Researcher: The target is a CSD domain-containing protein from Vigna: MADTPRSKGTVKWFNQDKGFGFITPQDGSSDVFVHYTAIRSDGYRSLTDGQSVEYLIVYENDGRPSAVDVTLATTGDVTSATTGEVTPATTGEVTPAV

The starting nanobody, numbered sequentially, is: QVQLQESGGGLVQAGGSLRLSCAASGRSFKPISMGWYRQAPGKERELVATIDSEGGTRYADSVRGRFTIARDNAKNTVYLQMNSLNPEDTAVYYCNADIWGIVPLGYYEYWGQGTQVTVSS

Backbone model:
């Protein structure tokens, strides 16, 4: 069990040729930088746009957030919640059309 | 704001060499990555070489062993040494920088305007 809560987010984009990208945090905070070396992997270290991920945040000396120990979100965390909730937004529609 | 200015392009005979330079000016010159792309007529822009903030380099297979990317942080400049040029290297070469800025916080990608390299047979 991790002592520090892991952050959750969605890969905003990842450039496989350059080996870095950004994660959009689930909580709406600022995008988090991810370098391929931070991806926990038994093999190929890459991410796909739109993937759900878990990670730890560290901050550069200037306050920029970076991800470390990045893993793909498990099916239980993302698939069961997200797939089962494919219809409206979590707390109803944010659009007041109704 | 970062501005990138390429130089060193031109016409060269096959088998010859050129050295491209890309000078960066502006705030926050510590890019995540800098590199060179090229675009030949009728083709898509392609990666040629990159260098990251730790000095790690990557090259397209077509230029490996012939081209060398290097960085001079004191001058805020990245270089591409191109040896053993052949006509297939003819293209516009673009400098590229990836900046993770803090005012405002965000990722910014910058491109130079390009420098023509023409290799005659």
């Amino acid at each position: 069990m991790a002592d520090t809560p892991r952050s959750k987010g969605t890969v905003k984009w990842f450039n496989q040729d350059k080996g870095f990208g950004f994660i959009t945090p689930q909580d709406g905070s600022s995008d988090v930088f991810v370098h391929y070396t931070a991806i926990r992997s038994d093999g190929y270290r890459s991410l796909t746009d739109g993937q759900s991920v878990e990670y730890l945040i560290v901050y550069e000396n200037d306050g920029r957030p970076s991800a470390v120990d990045v893993t793909l979100a498990t099916t239980g965390d993302v698939t069961s919640a997200t797939t089962g909730e494919v219809t409206p937004a979590t707390t109803g529609e944010v659009t007041p059309a109704v | 704001q970062v501005q990138l200015q390429e130089s060193g392009g031109g016409l060269v005979q096959a088998g010859g060499s050129l050295r491209l330079s890309c000078a960066a000016s502006g705030r926050s010159f510590k890019p995540i990555s800098m590199g060179w792309y090229r675009q030949a007529p009728g083709k898509e822009r392609e990666l040629v070489a990159t260098i990251d903030s730790e000095g790690g380099t990557r090259y397209a297979d077509s230029v490996r062993g012939r081209f060398t990317i290097a960085r001079d942080n004191a001058k805020n400049t990245v270089y591409l040494q191109m040896n053993s040029l052949n006509p297939e290297d003819t293209a516009v070469y673009y400098c590229n920088a990836d900046i993770w800025g803090i005012v405002p916080l965000g990722y910014y990608e910058y491109w130079g305007q390009g420098t023509q390299v023409t290799v005659s047979s």

Modeller: All structures and effects described here are computed predictions, with no experimental testing behind them.

Researcher: What does G56F/R58Y do in CDR2?

Modeller: The pair is predicted to boost binding and becomes the parent sequence. Glycine offers no side chain, whereas Phe56 rests against target His35 and Thr37. Tyr58 keeps arginine's packing on target Asp17 but loses its hydrogen bonds to the Gln16 and Asp17 backbone. Binder Lys30 also gains a salt bridge to target Asp62. The added aromatic surface may help, though neither edit is isolated.

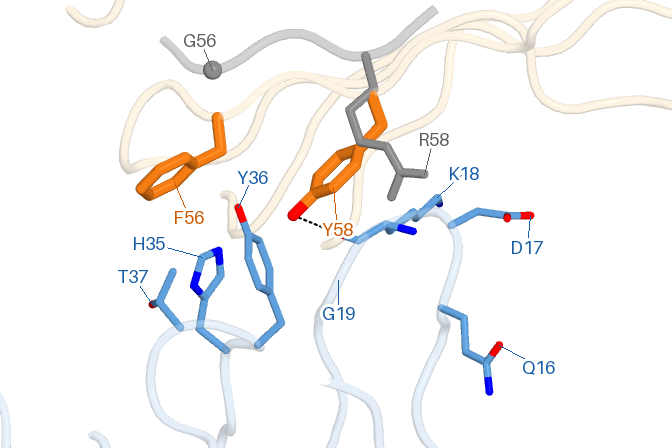
G56F/R58Y near target Asp17, His35 and Thr37, with old side chains gray, new ones orange and target residues blue. The close-ups each come from a single predicted structure, whose polar contacts are dashed; some don't hold up in repeat predictions, and the text doesn't count them.

Researcher: What about I32M/Y58F?

Modeller: This design is predicted to be damaging. In CDR1, Met32 keeps isoleucine's contacts with target Phe20 and Phe33 and also reaches Phe22. Phe58 still lies against target Asp17, but binder Lys30 loses its salt bridge. Methionine's flexibility or the missing tyrosine hydroxyl could outweigh the extra contact.

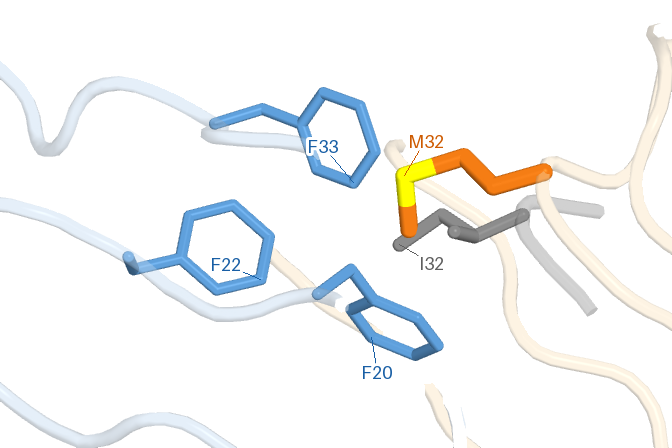
I32M beside target Phe20, Phe22 and Phe33.

Researcher: How does F56W/Y58H fare?

Modeller: It is predicted to be tolerated, with no clear gain, so the parent sequence stays. Trp56 trades target His35 and Thr37 for packing and a hydrogen bond with helical Tyr36. His58 keeps the contact with target Asp17 and adds a hydrogen bond. Exposed hydrogen bonds compete with water, which may explain their small return.

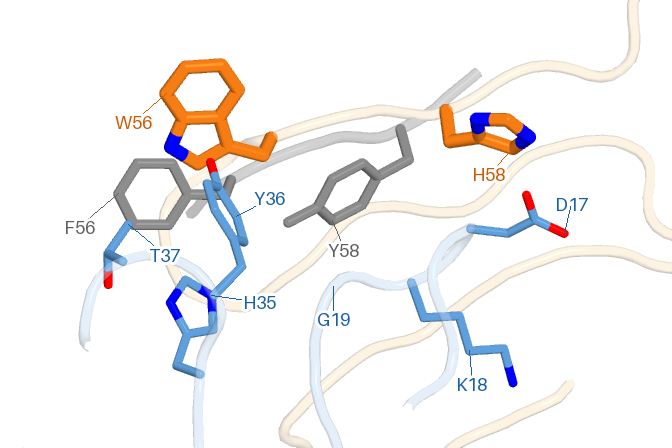
F56W/Y58H near target Asp17, His35 and Tyr36.

Researcher: And D52Y/W100K?

Modeller: Predicted binding is greatly diminished, and no reliable pose emerges. In the parent sequence, CDR2's Asp52 hydrogen-bonds to target His35, while CDR3's Trp100 lies against target Phe22, Phe33, Arg64 and Pro65. Tyrosine may be too bulky for the first site, and lysine puts a positive charge near that arginine.

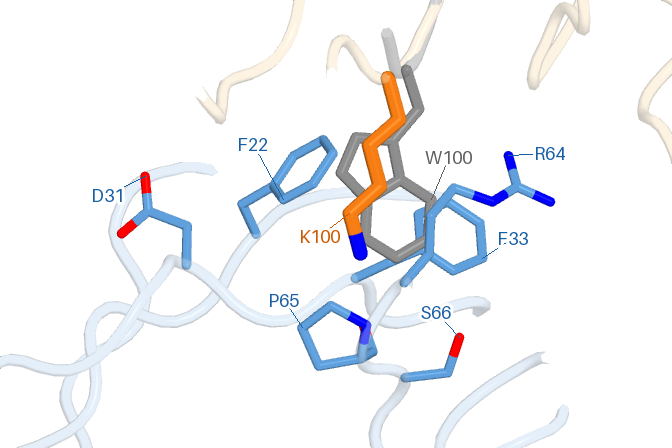
W100K laid onto the parent sequence's pose, near target Phe22, Phe33, Arg64 and Pro65.

Researcher: What happens with T50S/P104L?

Modeller: These edits are predicted to be advantageous and are carried forward. In CDR2, Thr50 packs against target Lys18, which the smaller serine only grazes. CDR3 position 104 has no lasting target contact with either residue. Some packing disappears elsewhere, including binder Trp100 on target Phe33, so the contacts do not explain the gain.

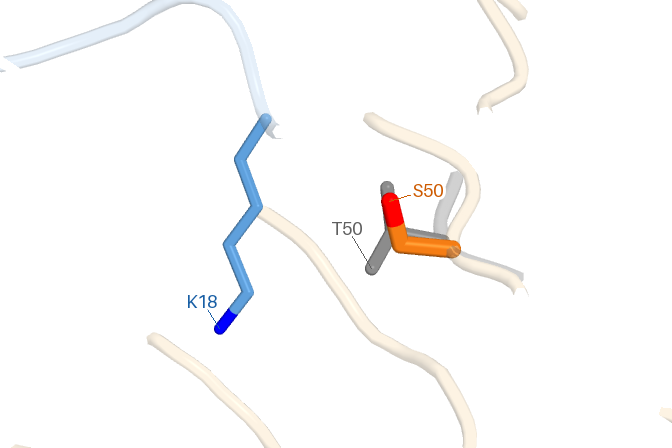
T50S beside target Lys18.

Researcher: What is the effect of S33L/F56G?

Modeller: The model predicts severe damage and cannot place the nanobody with confidence. CDR1's Ser33 sits against target Phe20, where leucine may be too large. Gly56 also gives up the ring that touches target His35.

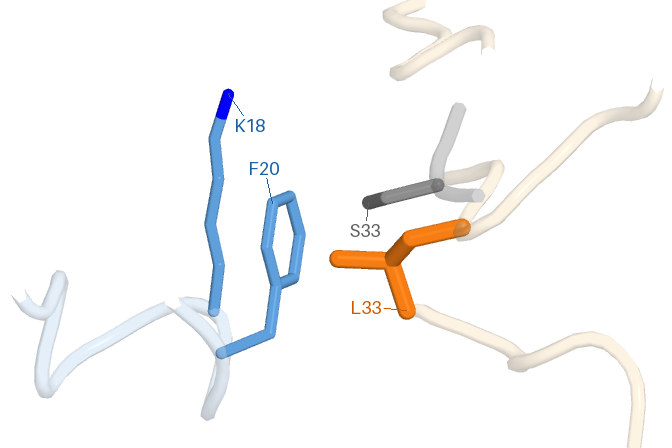
S33L near target Lys18 and Phe20.

Researcher: How about P31I/S33T/G101D?

Modeller: Together they boost predicted binding, giving a new parent sequence. Thr33 keeps serine's contact with target Phe20 and carries an extra methyl group. Positions 31 in CDR1 and 101 in CDR3 make no steady target contact before or after. Binder Glu109 regains a salt bridge to target Lys18. Subtly reshaped loops might be responsible, but no single edit can take the credit.

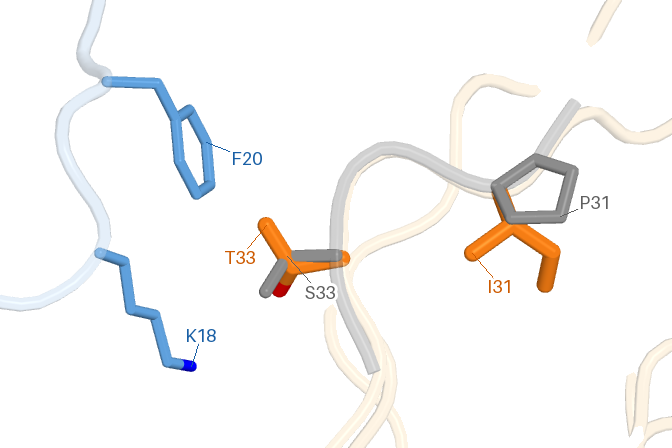
P31I/S33T with target Lys18 and Phe20.

Researcher: What comes of S50R/D98E?

Modeller: It is predicted to be highly damaging, leaving no credible pose. CDR3's Asp98 forms a salt bridge with target Lys18 and touches Phe20. Glutamate keeps the charge but may reach too far, while Arg50 replaces a small serine with a bulky positive group beside that same lysine.

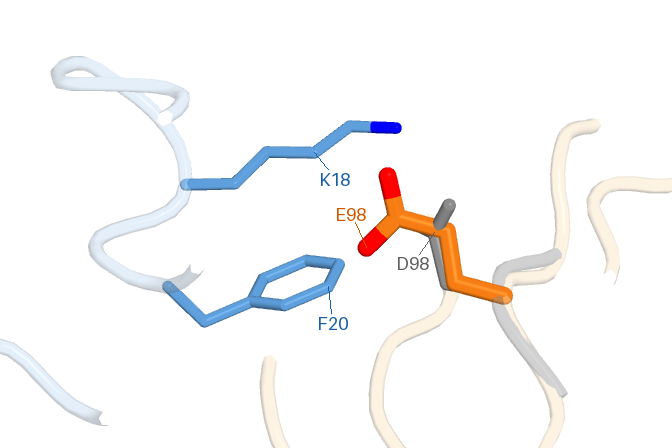
D98E laid onto the parent sequence's pose, near target Lys18 and Phe20.

Researcher: And I32V/Y107T?

Modeller: Binding is predicted to diminish sharply, with no dependable pose. Ile32 normally meets target Phe20 and Phe33, and CDR3's Tyr107 meets target Trp13, Phe20 and Phe22. Shortening both side chains probably leaves these aromatic strand residues poorly covered.

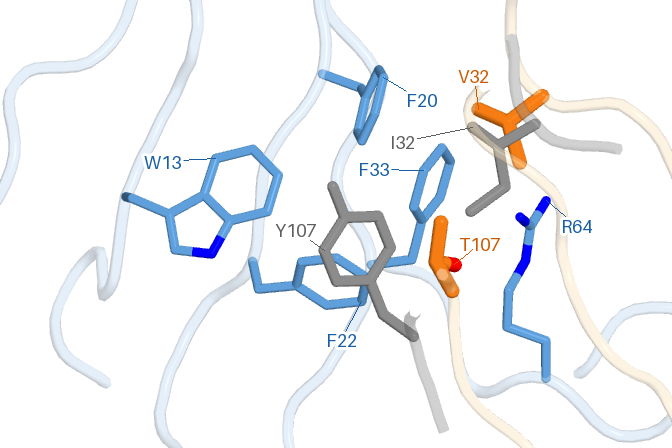
I32V/Y107T near target Trp13, Phe20, Phe22 and Phe33.

Researcher: What does F56L/Y58K/I102P do?

Modeller: A large loss of binding is predicted. Leu56 packs against target Tyr36, which phenylalanine now only brushes. Lys58 exchanges packing on target Asp17 for a hydrogen bond to the Gln16 backbone, and CDR3's Pro102 keeps isoleucine's contact with target Asp62. Framework Tyr37 loses its hydrogen bond to target Lys18, and framework Leu47 its packing there. Disturbing that lysine's surroundings may be the cost.

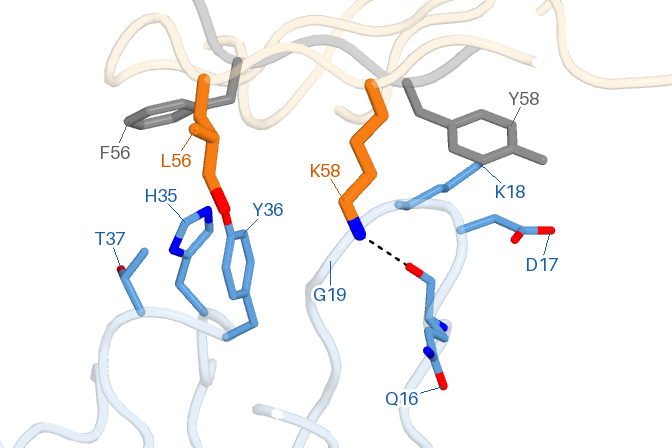
F56L/Y58K near target Gln16, Asp17 and Tyr36.

Researcher: How does T33S/W100I turn out?

Modeller: The pair is predicted to be very damaging. Trp100 now spans target Asp62, Gly63, Arg64 and Pro65 and hydrogen-bonds to the Asp62 backbone, whereas isoleucine reaches only Arg64. Ser33 still touches target Phe20, but the pose shifts and binder Tyr107 loses that ring. Since serine appears in earlier parent sequences, the missing indole is the likelier cause.

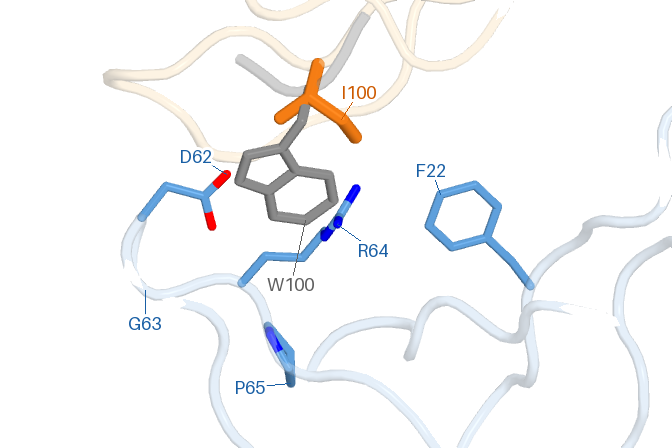
W100I near target Asp62, Gly63, Arg64 and Pro65.

Researcher: What about T33A/F56I?

Modeller: This is predicted to diminish binding. Ala33 keeps the contact with target Phe20, while Ile56 loses even phenylalanine's light touch on target Tyr36. The nanobody shifts, separating its Ile32 from target Phe20 and breaking its Asp52 hydrogen bond to target His35. New contacts, including binder Tyr58 hydrogen-bonding to target Asp17, apparently do not compensate.

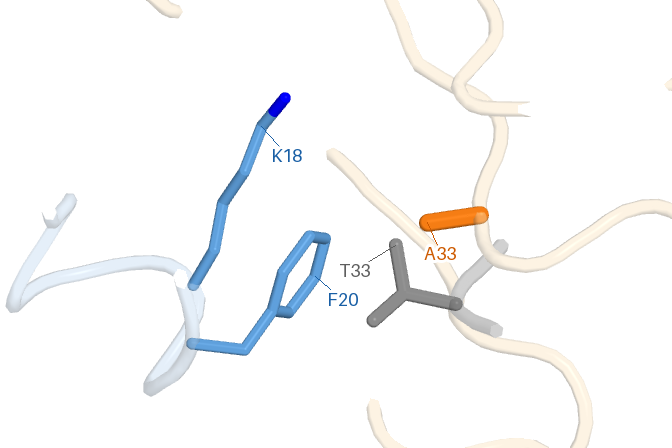
T33A near target Lys18 and Phe20.

Researcher: And I32L/W100D/Y107V?

Modeller: Heavy damage is predicted, and the pose becomes uncertain. Leu32 changes the shape presented to target Phe20 and Phe33, and Val107 removes the ring facing target Trp13, Phe20 and Phe22. Asp100 replaces a broad indole with a negative charge near target Asp62. Lost aromatic packing is a plausible cause.

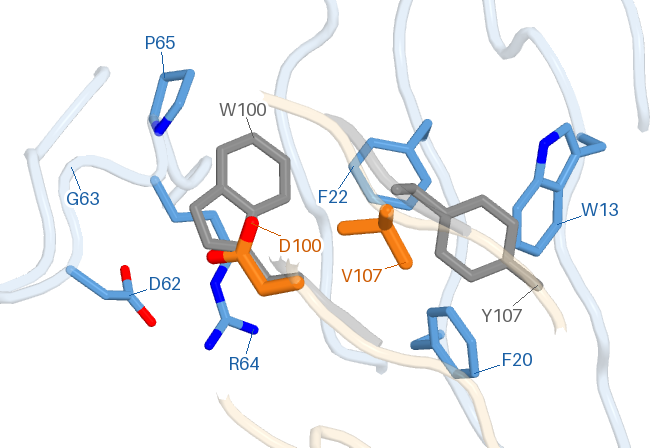
W100D/Y107V laid onto the parent sequence's pose, near target Trp13, Phe20, Phe22 and Asp62 through Pro65.

Researcher: What follows from D98V/W100R?

Modeller: Predicted binding diminishes steeply, and no convincing complex forms. Valine cannot replace Asp98's salt bridge to target Lys18. Arginine is long, but probably cannot mimic Trp100's rigid fit from target Asp62 to Pro65, and may repel Arg64.

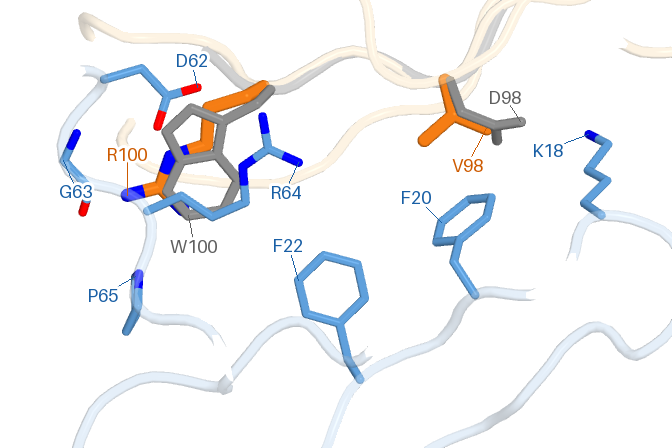
D98V/W100R laid onto the parent sequence's pose, near target Lys18, Phe20, Asp62 and Arg64.

Researcher: How does S50T/Y58W compare?

Modeller: It is predicted to be tolerated, about level with the parent sequence, which is retained. Thr50 restores fuller packing on target Lys18, and Trp58 lies against target Asp17 as tyrosine does, although the pose moves. Position 50 seems to accept either small hydroxyl side chain, and position 58 various rings.

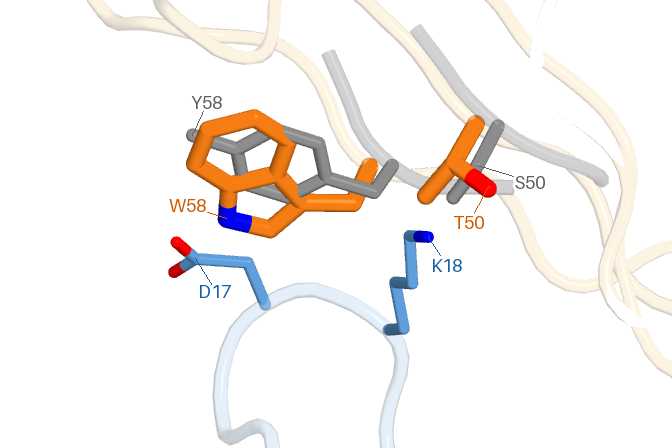
S50T/Y58W beside target Asp17 and Lys18.

Researcher: What about D52E/Y58N?

Modeller: These edits are predicted to be strongly damaging, with no trustworthy pose. Lengthening Asp52 may misplace the carboxylate that hydrogen-bonds to target His35, and asparagine offers target Asp17 less surface than tyrosine. Either could be responsible.

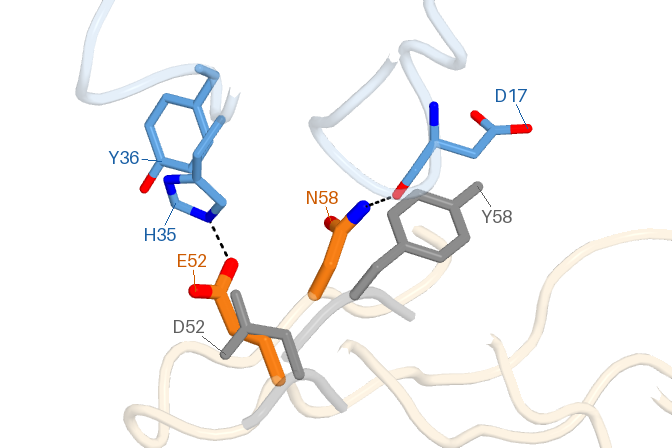
D52E/Y58N near target Asp17, His35 and Tyr36.

Researcher: And D98W/E109V?

Modeller: The design is predicted to diminish binding drastically, and its placement is unresolved. Asp98 and Glu109, both in CDR3, form salt bridges with target Lys18. Hydrophobic replacements remove both charges, and tryptophan may also crowd target Phe20.

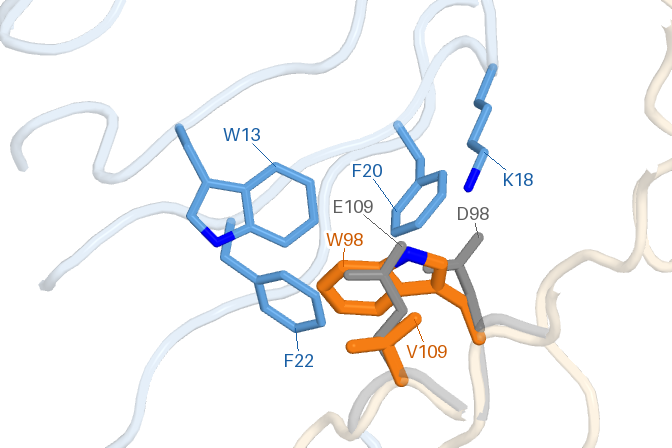
D98W/E109V laid onto the parent sequence's pose, near target Trp13, Lys18, Phe20 and Phe22.

Researcher: Which design is best overall?

Modeller: The one combining G56F/R58Y, T50S/P104L and P31I/S33T/G101D. It is predicted to bind far better than the starting nanobody, with moderate confidence in its interface.

Its sequence is: QVQLQESGGGLVQAGGSLRLSCAASGRSFKIITMGWYRQAPGKERELVASIDSEGFTYYADSVRGRFTIARDNAKNTVYLQMNSLNPEDTAVYYCNADIWDIVLLGYYEYWGQGTQVTVSS

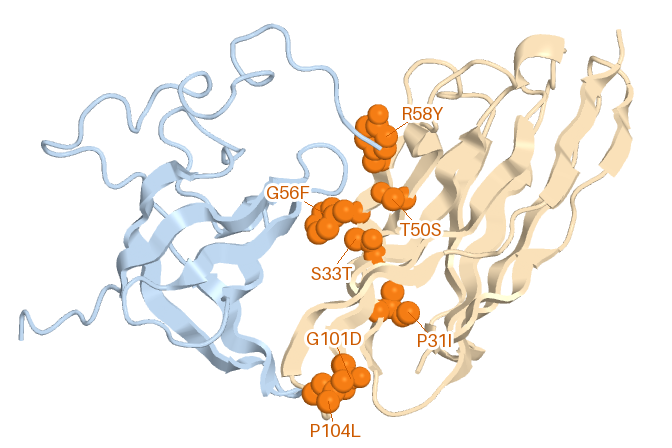
The final complex, with the target pale blue, the binder pale orange and side chains that differ from the start as orange spheres.

Researcher: What does this target want from a binder?

Modeller: The predictions favor covering the target's aromatic strands with binder Ile32 and Tyr107, with a small residue such as threonine at 33 against target Phe20. They favor Trp100 across target Asp62 to Pro65, since every design replacing it fares far worse.

Around target Lys18, they favor acidic Asp98 and Glu109, hydrogen bonds from Tyr37 and Asn96, and serine or threonine at binder position 50. In CDR2, they favor Asp52 for target His35, an aromatic residue at 56, and a ring at 58 against target Asp17.

They argue against shrinking the binder's aromatics, adding bulk at 33 or 52, and removing negative charge or adding positive charge near target Lys18. Because every design combines edits, these preferences remain inferences.